Researcher: The target is bacterial uS9, a protein of the small ribosomal subunit, and the binder is a 78-residue minibinder.

Target sequence: MATAIKKTTKTKEVTRKPLAAEGRYVYAVGRRKTAVAQVRYYADAKAETLEIVVNDRPYAEYFNTFEQREACVAPLKVVGKSEAAKISVLVSGGGLSGQADAVKLGIARALVEHDALVRPALKAEKLLTRDPRAVERKKPGLKKARRAPQWAKR

Starting binder: GYAEELRMNLLDGVEMMKEEVEDDPELVAVVDEEYERFVRENPIEEVDDDDEMDDMLEAFHKQAMEAVEERAAEQAAQ

Predicted structure:
Amino acid sequence: MATAIKKTTKTKEVTRKPLAAEGRYVYAVGRRKTAVAQVRYYADAKAETLEIVVNDRPYAEYFNTFEQREACVAPLKVVGKSEAAKISVLVSGGGLSGQADAVKLGIARALVEHDALVRPALKAEKLLTRDPRAVERKKPGLKKARRAPQWAKR
Amino acid sequence: GYAEELRMNLLDGVEMMKEEVEDDPELVAVVDEEYERFVRENPIEEVDDDDEMDDMLEAFHKQAMEAVEERAAEQAAQ
Repeated sequence: MATAIKKTTKTKEVTRKPLAAEGRYVYAVGRRKTAVAQVRYYADAKAETLEIVVNDRPYAEYFNTFEQREACVAPLKVVGKSEAAKISVLVSGGGLSGQADAVKLGIARALVEHDALVRPALKAEKLLTRDPRAVERKKPGLKKARRAPQWAKR
Repeated sequence: GYAEELRMNLLDGVEMMKEEVEDDPELVAVVDEEYERFVRENPIEEVDDDDEMDDMLEAFHKQAMEAVEERAAEQAAQ
């Protein structure tokens, strides 16, 4: 319960943001080419519908094509959470197609961070790789050459 | 280059975290303090690939939110 941390600061009267106190989001980053998506997955929220917000807009308004919208939902469908979830994404860089792919990867990574048991399913659908068509081919993927974050040694 | 992109993404993350605590100036300040500490203690200028950048973003976010949660717990315990 220590991790539940009071919801904020004051005690009672002042109802604030339900922040660190009620569980928080799971943060993950997805990247596709120059597009970067910073994902907040509110795993503990009592979501009754699918709510994905991208840059402060509903994802269906932000993305223009069915494929882009489906990319946002694909990881959730794989883990069986596509009927109710609360996710906030800040995406930058690249075009809308790259951004949708970055969001897809970021959501998949957030789901794995929340529940590692879903990793095999997401990996089998190739939702955990930046380039689903050729992980090792085209250009040397730095992921193949690196196993651990290098900055951690400093 | 990578360093400028990383800094921009770190600052975007700061704003995301501040939205979570926007009504508590002390917690907002913690987010700012953790950003300054992270930039000071980590080799932002030496980043040269996407995976390292993403790992740093994730590390920063975890560090900062842990500090926010800790401070919030201290406030509630007084």

Where does it sit?

Modeller: Binder helices 1 and 3 cover target strands bearing Y27, V29, Q38 and L90, while acidic binder residues pair with target R31, R40 and R130. Every structure and outcome here is computed, not measured.

Researcher: Would ordering E19H+E46R give me a better binder than the starting one?

Modeller: No, a worse one is predicted. Binder E19, in helix 1, forms a salt bridge with target R40, though it also lies near the like-charged target D56. Loop residue E46 has no stable contact. The variant cannot be placed reliably, but removing acids may be costly against so basic a surface.

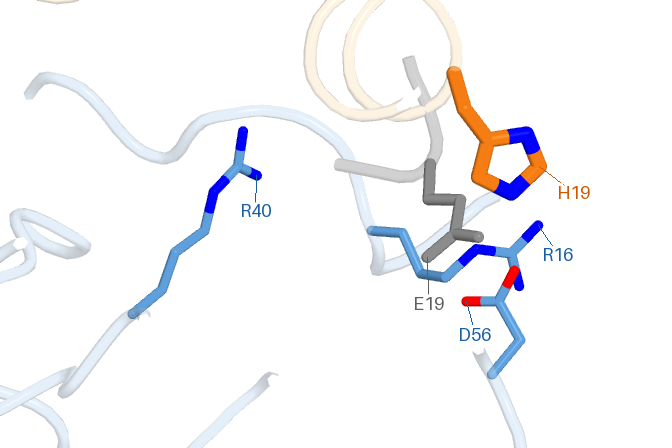
E19H near target R16, R40 and D56, with the old side chain gray, the new one orange and target residues blue. Each close-up shows one of several predicted models, with close polar atoms joined by dashes; the description keeps to bonds found in a majority of the models.

Researcher: How should D48E+M53A rank against the starting design?

Modeller: Far above it in the predictions, so this becomes the working design. Loop residue D48 only grazes target R146, whereas the longer glutamate rests against target K144. Position 53, in helix 3, skims target R31 either way. The binder shifts, adding a hydrogen bond from its N9 to target S92 and packing its L57 against target Q38. Neither replacement can be credited alone.

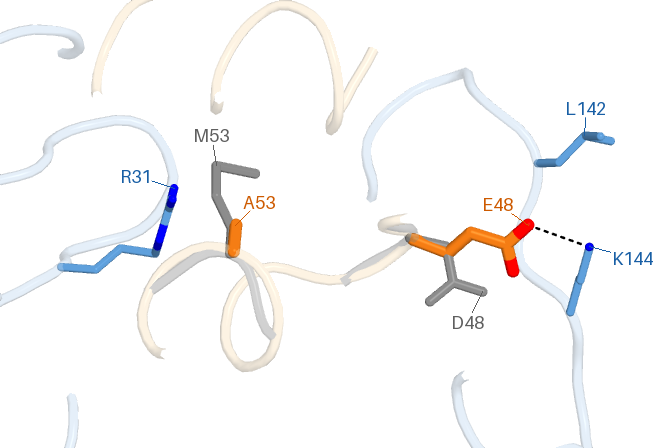
D48E+M53A near target R31, L142 and K144, with the old binder laid onto the new pose.

Researcher: With L27I, would you call the binder stronger or weaker?

Modeller: Weaker, as modelled. Neither side chain at this helix 2 position holds a target contact, yet the pose moves and binder L57 leaves target Q38. Isoleucine branches close to the backbone and may disturb the binder's own packing.

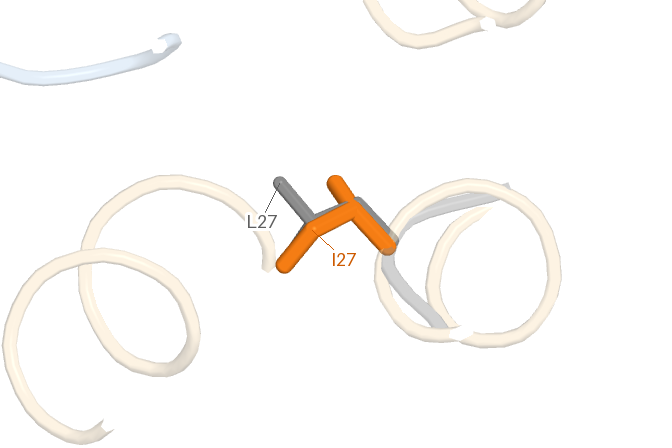
L27I, with the old binder laid onto the new pose and no target residue close enough to draw.

Researcher: What outcome do you expect from E5F+D23E+H61Q+E69P?

Modeller: Binding is likely to be severely impaired, according to the prediction. Binder E5, in helix 1, pairs with target K139, and H61, in helix 3, hydrogen-bonds to target Y25 and packs against both Y25 and Y27. Binder D23 and E69 only brush the target. No dependable pose emerges. Losing a charge and a ring, or putting proline into helix 3, could each contribute.

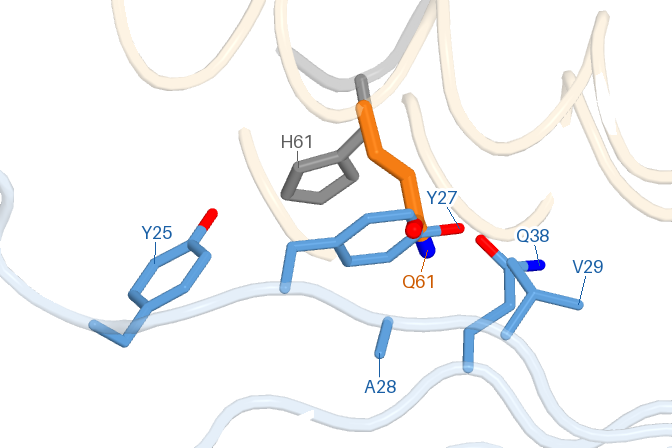
H61Q near target Y25 and Y27, with the variant laid onto the earlier pose.

Researcher: What does M17L+D54Y+D55I+A72M do to affinity?

Modeller: It lowers predicted affinity sharply and leaves the pose uncertain. Binder D54, in helix 3, forms salt bridges with target R31 and R130, which tyrosine cannot do. That is my main suspect, since the other three positions have little or no target contact.

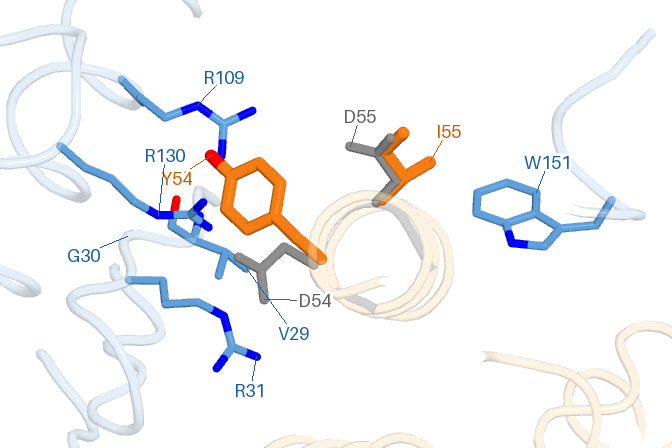
D54Y+D55I near target V29, R31 and R130, with the variant laid onto the earlier pose.

Researcher: My colleague thinks E20D+V39L binds more poorly than the working design. Is that true?

Modeller: The prediction agrees. Binder E20, in helix 1, bridges to target R24 and R40, packs against target Y25 and Y42, and hydrogen-bonds to the latter. The shorter aspartate keeps only R40, and binder E19 loses its own bridge there. Position 39, in helix 2, stays off the target, but could still share responsibility.

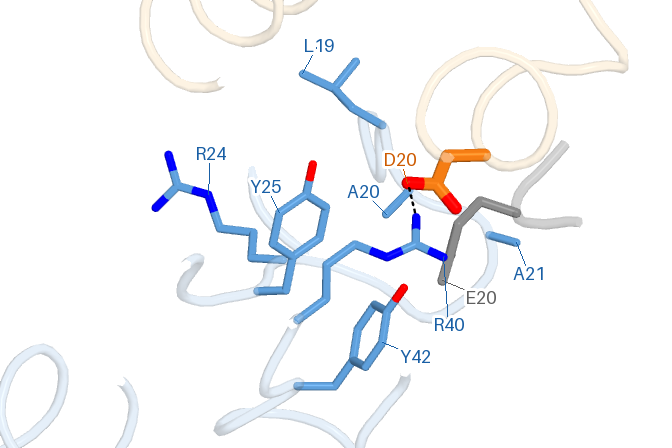
E20D near target R24, Y25, R40 and Y42.

Researcher: Would N9T+V21I+D51Q+L57F be a better binder to order?

Modeller: No, it is predicted to be much worse. Binder N9, in helix 1, packs against target V36 and hydrogen-bonds to S92. In helix 3, D51 pairs with target R130, and L57 lies on target V29 and Q38. V21 has no lasting contact. With no trustworthy new pose, I can only suspect that altered shapes at 9 and 57 spoil the fit.

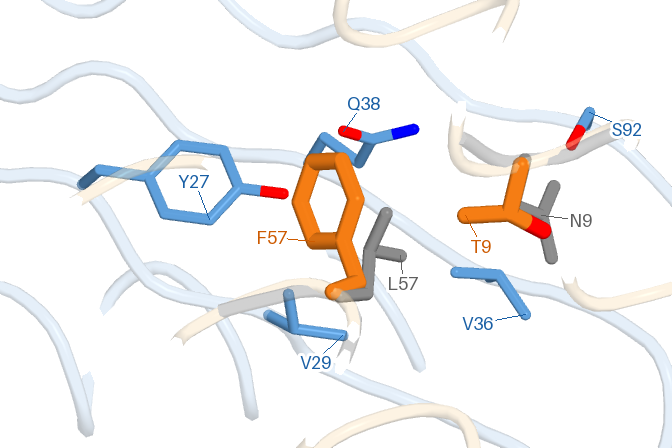
N9T+L57F near target V29, V36, Q38 and S92, with the variant laid onto the earlier pose.

Researcher: Where does D12R+E46D+E48D+H61G rank?

Modeller: Far below the working design, as computed. In helix 1, R12 keeps the contact with target L90 and adds hydrogen bonds to target N55 and the V91 backbone. However, binder D48 lets go of target K144, D46 merely grazes target R147, and G61 loses histidine's hold on the target tyrosines. The new hydrogen bonds apparently cannot compensate.

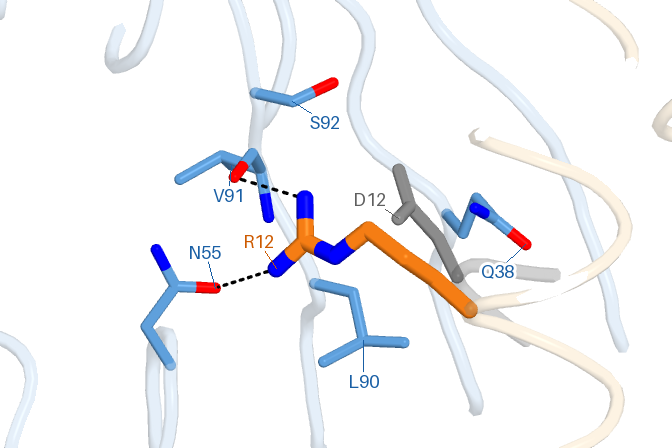
D12R near target N55, L90 and V91.

Researcher: Is E22Q+D55F stronger or weaker?

Modeller: Much weaker in the model. Neither original residue contacts the target steadily. Loop residue Q22 now brushes target A21, while F55, in helix 3, finds no partner. As the pose shifts, binder E58 loses its hydrogen bond to the target V29 backbone, and L57 leaves target Q38. The replaced residues' own contacts do not explain the drop.

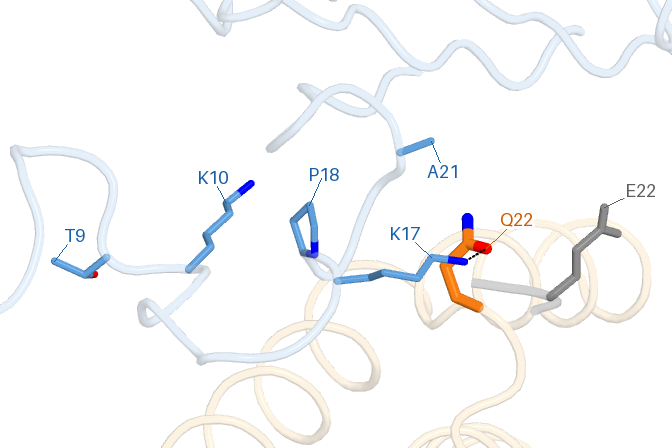
E22Q near target K17, P18 and A21.

Researcher: What is the expected outcome of G13L+E20D+D51E+E58L?

Modeller: Binding is predicted to improve, and this becomes the working design. Binder G13, in helix 1, scarcely reaches target Q38, whereas leucine packs against target Y27. In helix 3, L58 gives up glutamate's polar bonds but still covers target Y27 and V29. Binder M16 also settles on Y27, and M65 on target Y25. This nonpolar cover plausibly outweighs D20 keeping only target R40 and E51 losing target R130.

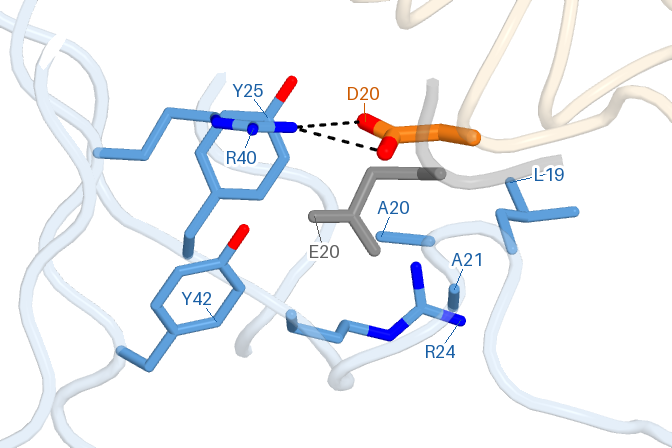
E20D near target R24, Y25, R40 and Y42.

Researcher: How does E5S+H61G affect affinity?

Modeller: Computed affinity falls steeply. Binder E5 pairs with target R31 in the working design, and serine loses that bridge. Glycine again gives up the packing and hydrogen bond of H61 at the target tyrosines, and may also loosen helix 3. Either replacement could be responsible.

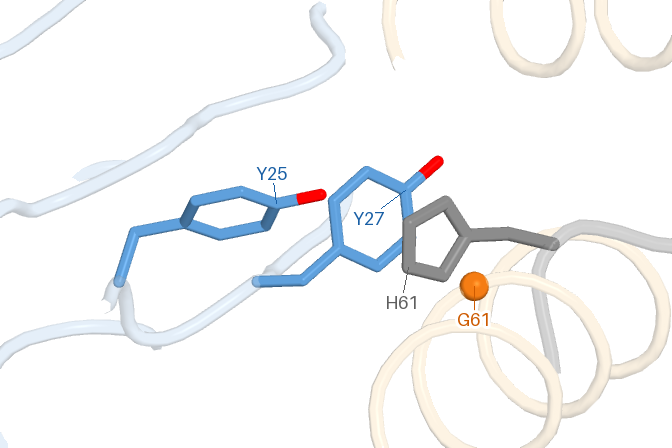
H61G near target Y25 and Y27.

Researcher: My colleague expects D12N+D20E to bind more poorly. Do you agree?

Modeller: No, predicted binding is comparable, and the working design stays. Binder N12 loosens the contact with target L90, while E20 keeps target R40 and recovers the hydrogen bond to target Y42. The effects may cancel, or both may be small.

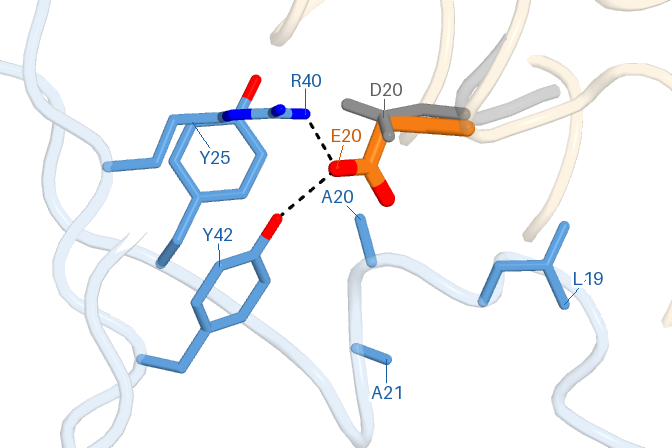
D20E near target R40 and Y42.

Researcher: Would ordering D12L+M16D+A53W+M65I get me a better binder?

Modeller: No, the model makes it far worse. In helix 1, D16 gains a salt bridge with target R40 but abandons methionine's packing on target Y27. In helix 3, I65 largely withdraws from target Y25. Binder L12 and W53 make only glancing contacts, and E5 loses target R31. Uncovering the tyrosines may cost more than the new bridge returns.

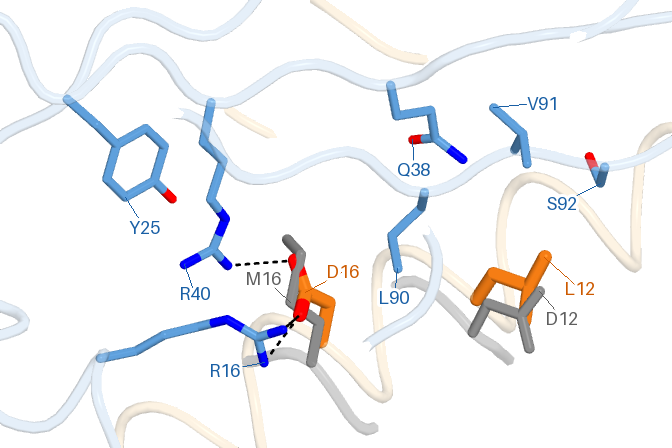
M16D+D12L near target Q38, R40 and L90.

Researcher: How does N9L+E51M+E52I+L57F rank?

Modeller: It is predicted to fall far below the working design. Binder L9 keeps target V36 but cannot hydrogen-bond to S92 through its side chain. In helix 3, M51 grazes target R130, I52 gains target A145 and W151, and F57 adds target Y27. Meanwhile binder E5, L58 and M65 lose target R31, V29 and Y25, respectively. The added nonpolar contacts seem to displace useful ones.

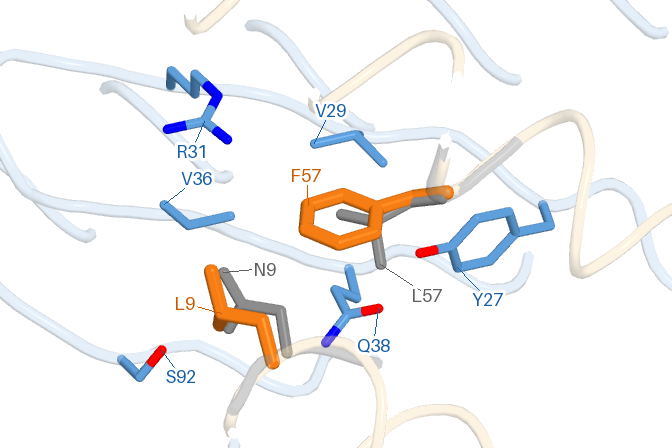
N9L+L57F near target Y27, V29, V36 and S92, with the old binder laid onto the new pose.

Researcher: Would you call E22R stronger or weaker?

Modeller: Stronger, by prediction, so it joins the working design. The pose shifts, but neither side chain at this binder loop position engages the target steadily. The contacts offer no explanation.

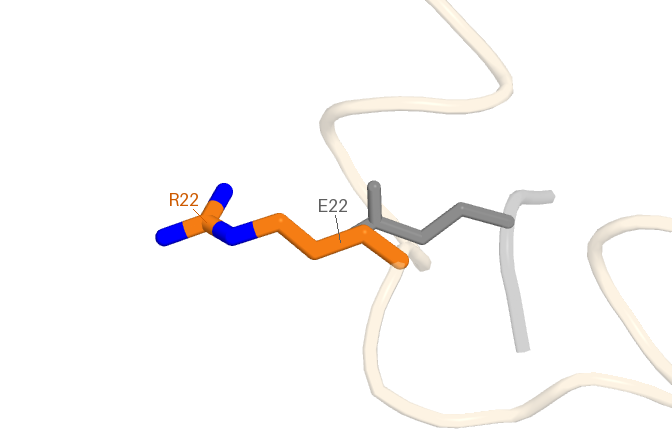
E22R, with no target residue close enough to draw.

Researcher: What should I expect from D20T+L57M+E69K+E70R?

Modeller: Binding is expected to be impaired. Binder T20 loses aspartate's bridge to target R40 and its backbone hydrogen bond with target A21. In helix 3, M57 extends from target V29 to V36 and Q38, but K69 leaves target L19, and position 70 remains unengaged. Binder D50 also loses target R130. The lost salt bridges are a plausible cause.

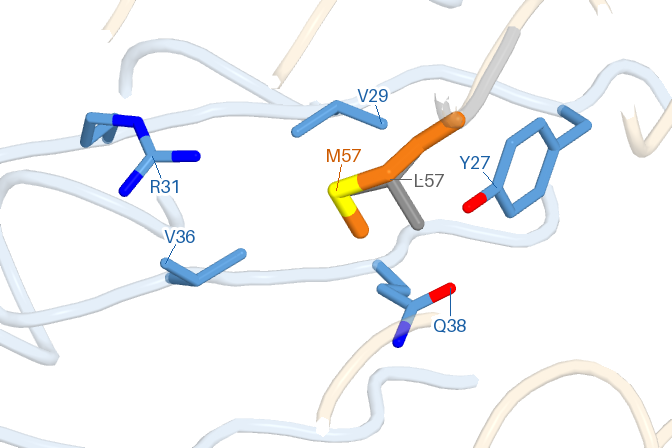
L57M near target V29, V36 and Q38, with the old binder laid onto the new pose.

Researcher: What does L13F+L57K do to affinity?

Modeller: It greatly lowers modelled affinity. Binder F13 packs on target Y27 as leucine does. K57 keeps target V29 but brings a positive charge close to target R31. Repulsion is a reasonable guess, although the larger ring at 13 may also matter.

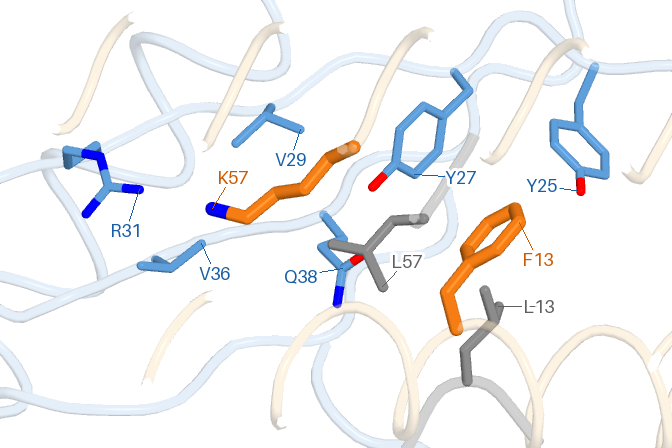
L57K+L13F near target Y27, V29 and R31.

Researcher: My colleague thinks Y2L+D12L+E19D+A29Q binds more poorly. What is your opinion?

Modeller: It is predicted to bind more strongly, and becomes the working design. Binder positions 2 and 19, in helix 1, and 29, in helix 2, have no persistent target contact before or after. L12 only skims target L90, where aspartate packs. The pose moves, but these contacts leave the gain unexplained.

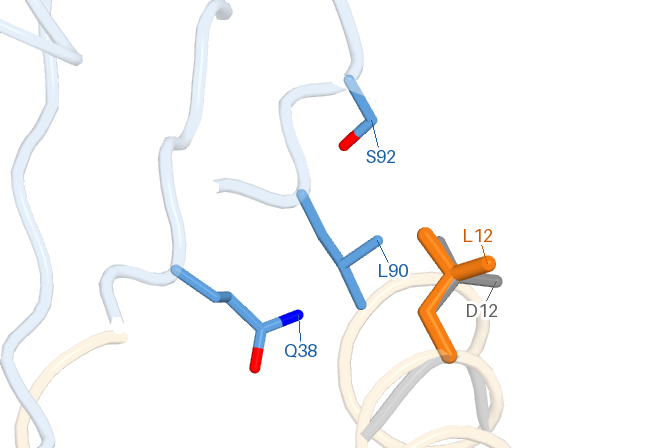
D12L near target Q38, L90 and S92, with the old binder laid onto the new pose.

Researcher: Which design is best overall?

Modeller: This last one, which has a confidently modelled interface and is predicted to bind far better than the start. It carries Y2L+D12L+G13L+E19D+E20D+E22R+A29Q+D48E+D51E+M53A+E58L.

Final binder: GLAEELRMNLLLLVEMMKDDVRDDPELVQVVDEEYERFVRENPIEEVEDDEEADDMLLAFHKQAMEAVEERAAEQAAQ

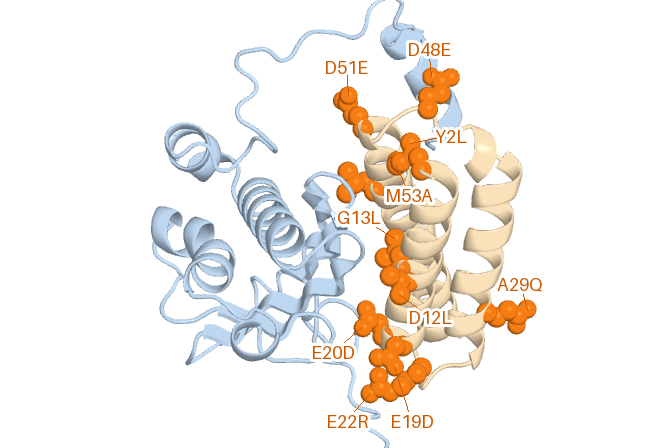
The whole final complex, with the target pale blue, the binder pale orange and side chains that differ from the start as orange spheres.

Researcher: So what does this target want from a binder?

Modeller: The predictions favor nonpolar cover over target Y25, Y27 and V29, supplied by binder L13, M16, L57, L58 and M65. They favor histidine at binder 61, which both packs and hydrogen-bonds there, and asparagine at 9, which reaches target S92. Around that core they favor acids: binder E5, D50 and D54 for target R31, D50 also for R130, and aspartate or glutamate at 20 for target R40.

They argue against glycine at binder 61, aspartate at 16, phenylalanine or lysine at 57, and removing the acids at 5, 20 or 54. Those replacements all come in combinations, so individual blame is an inference. Positions off the interface deserve care too, since L27I and E22R each change predicted binding without a steady target contact.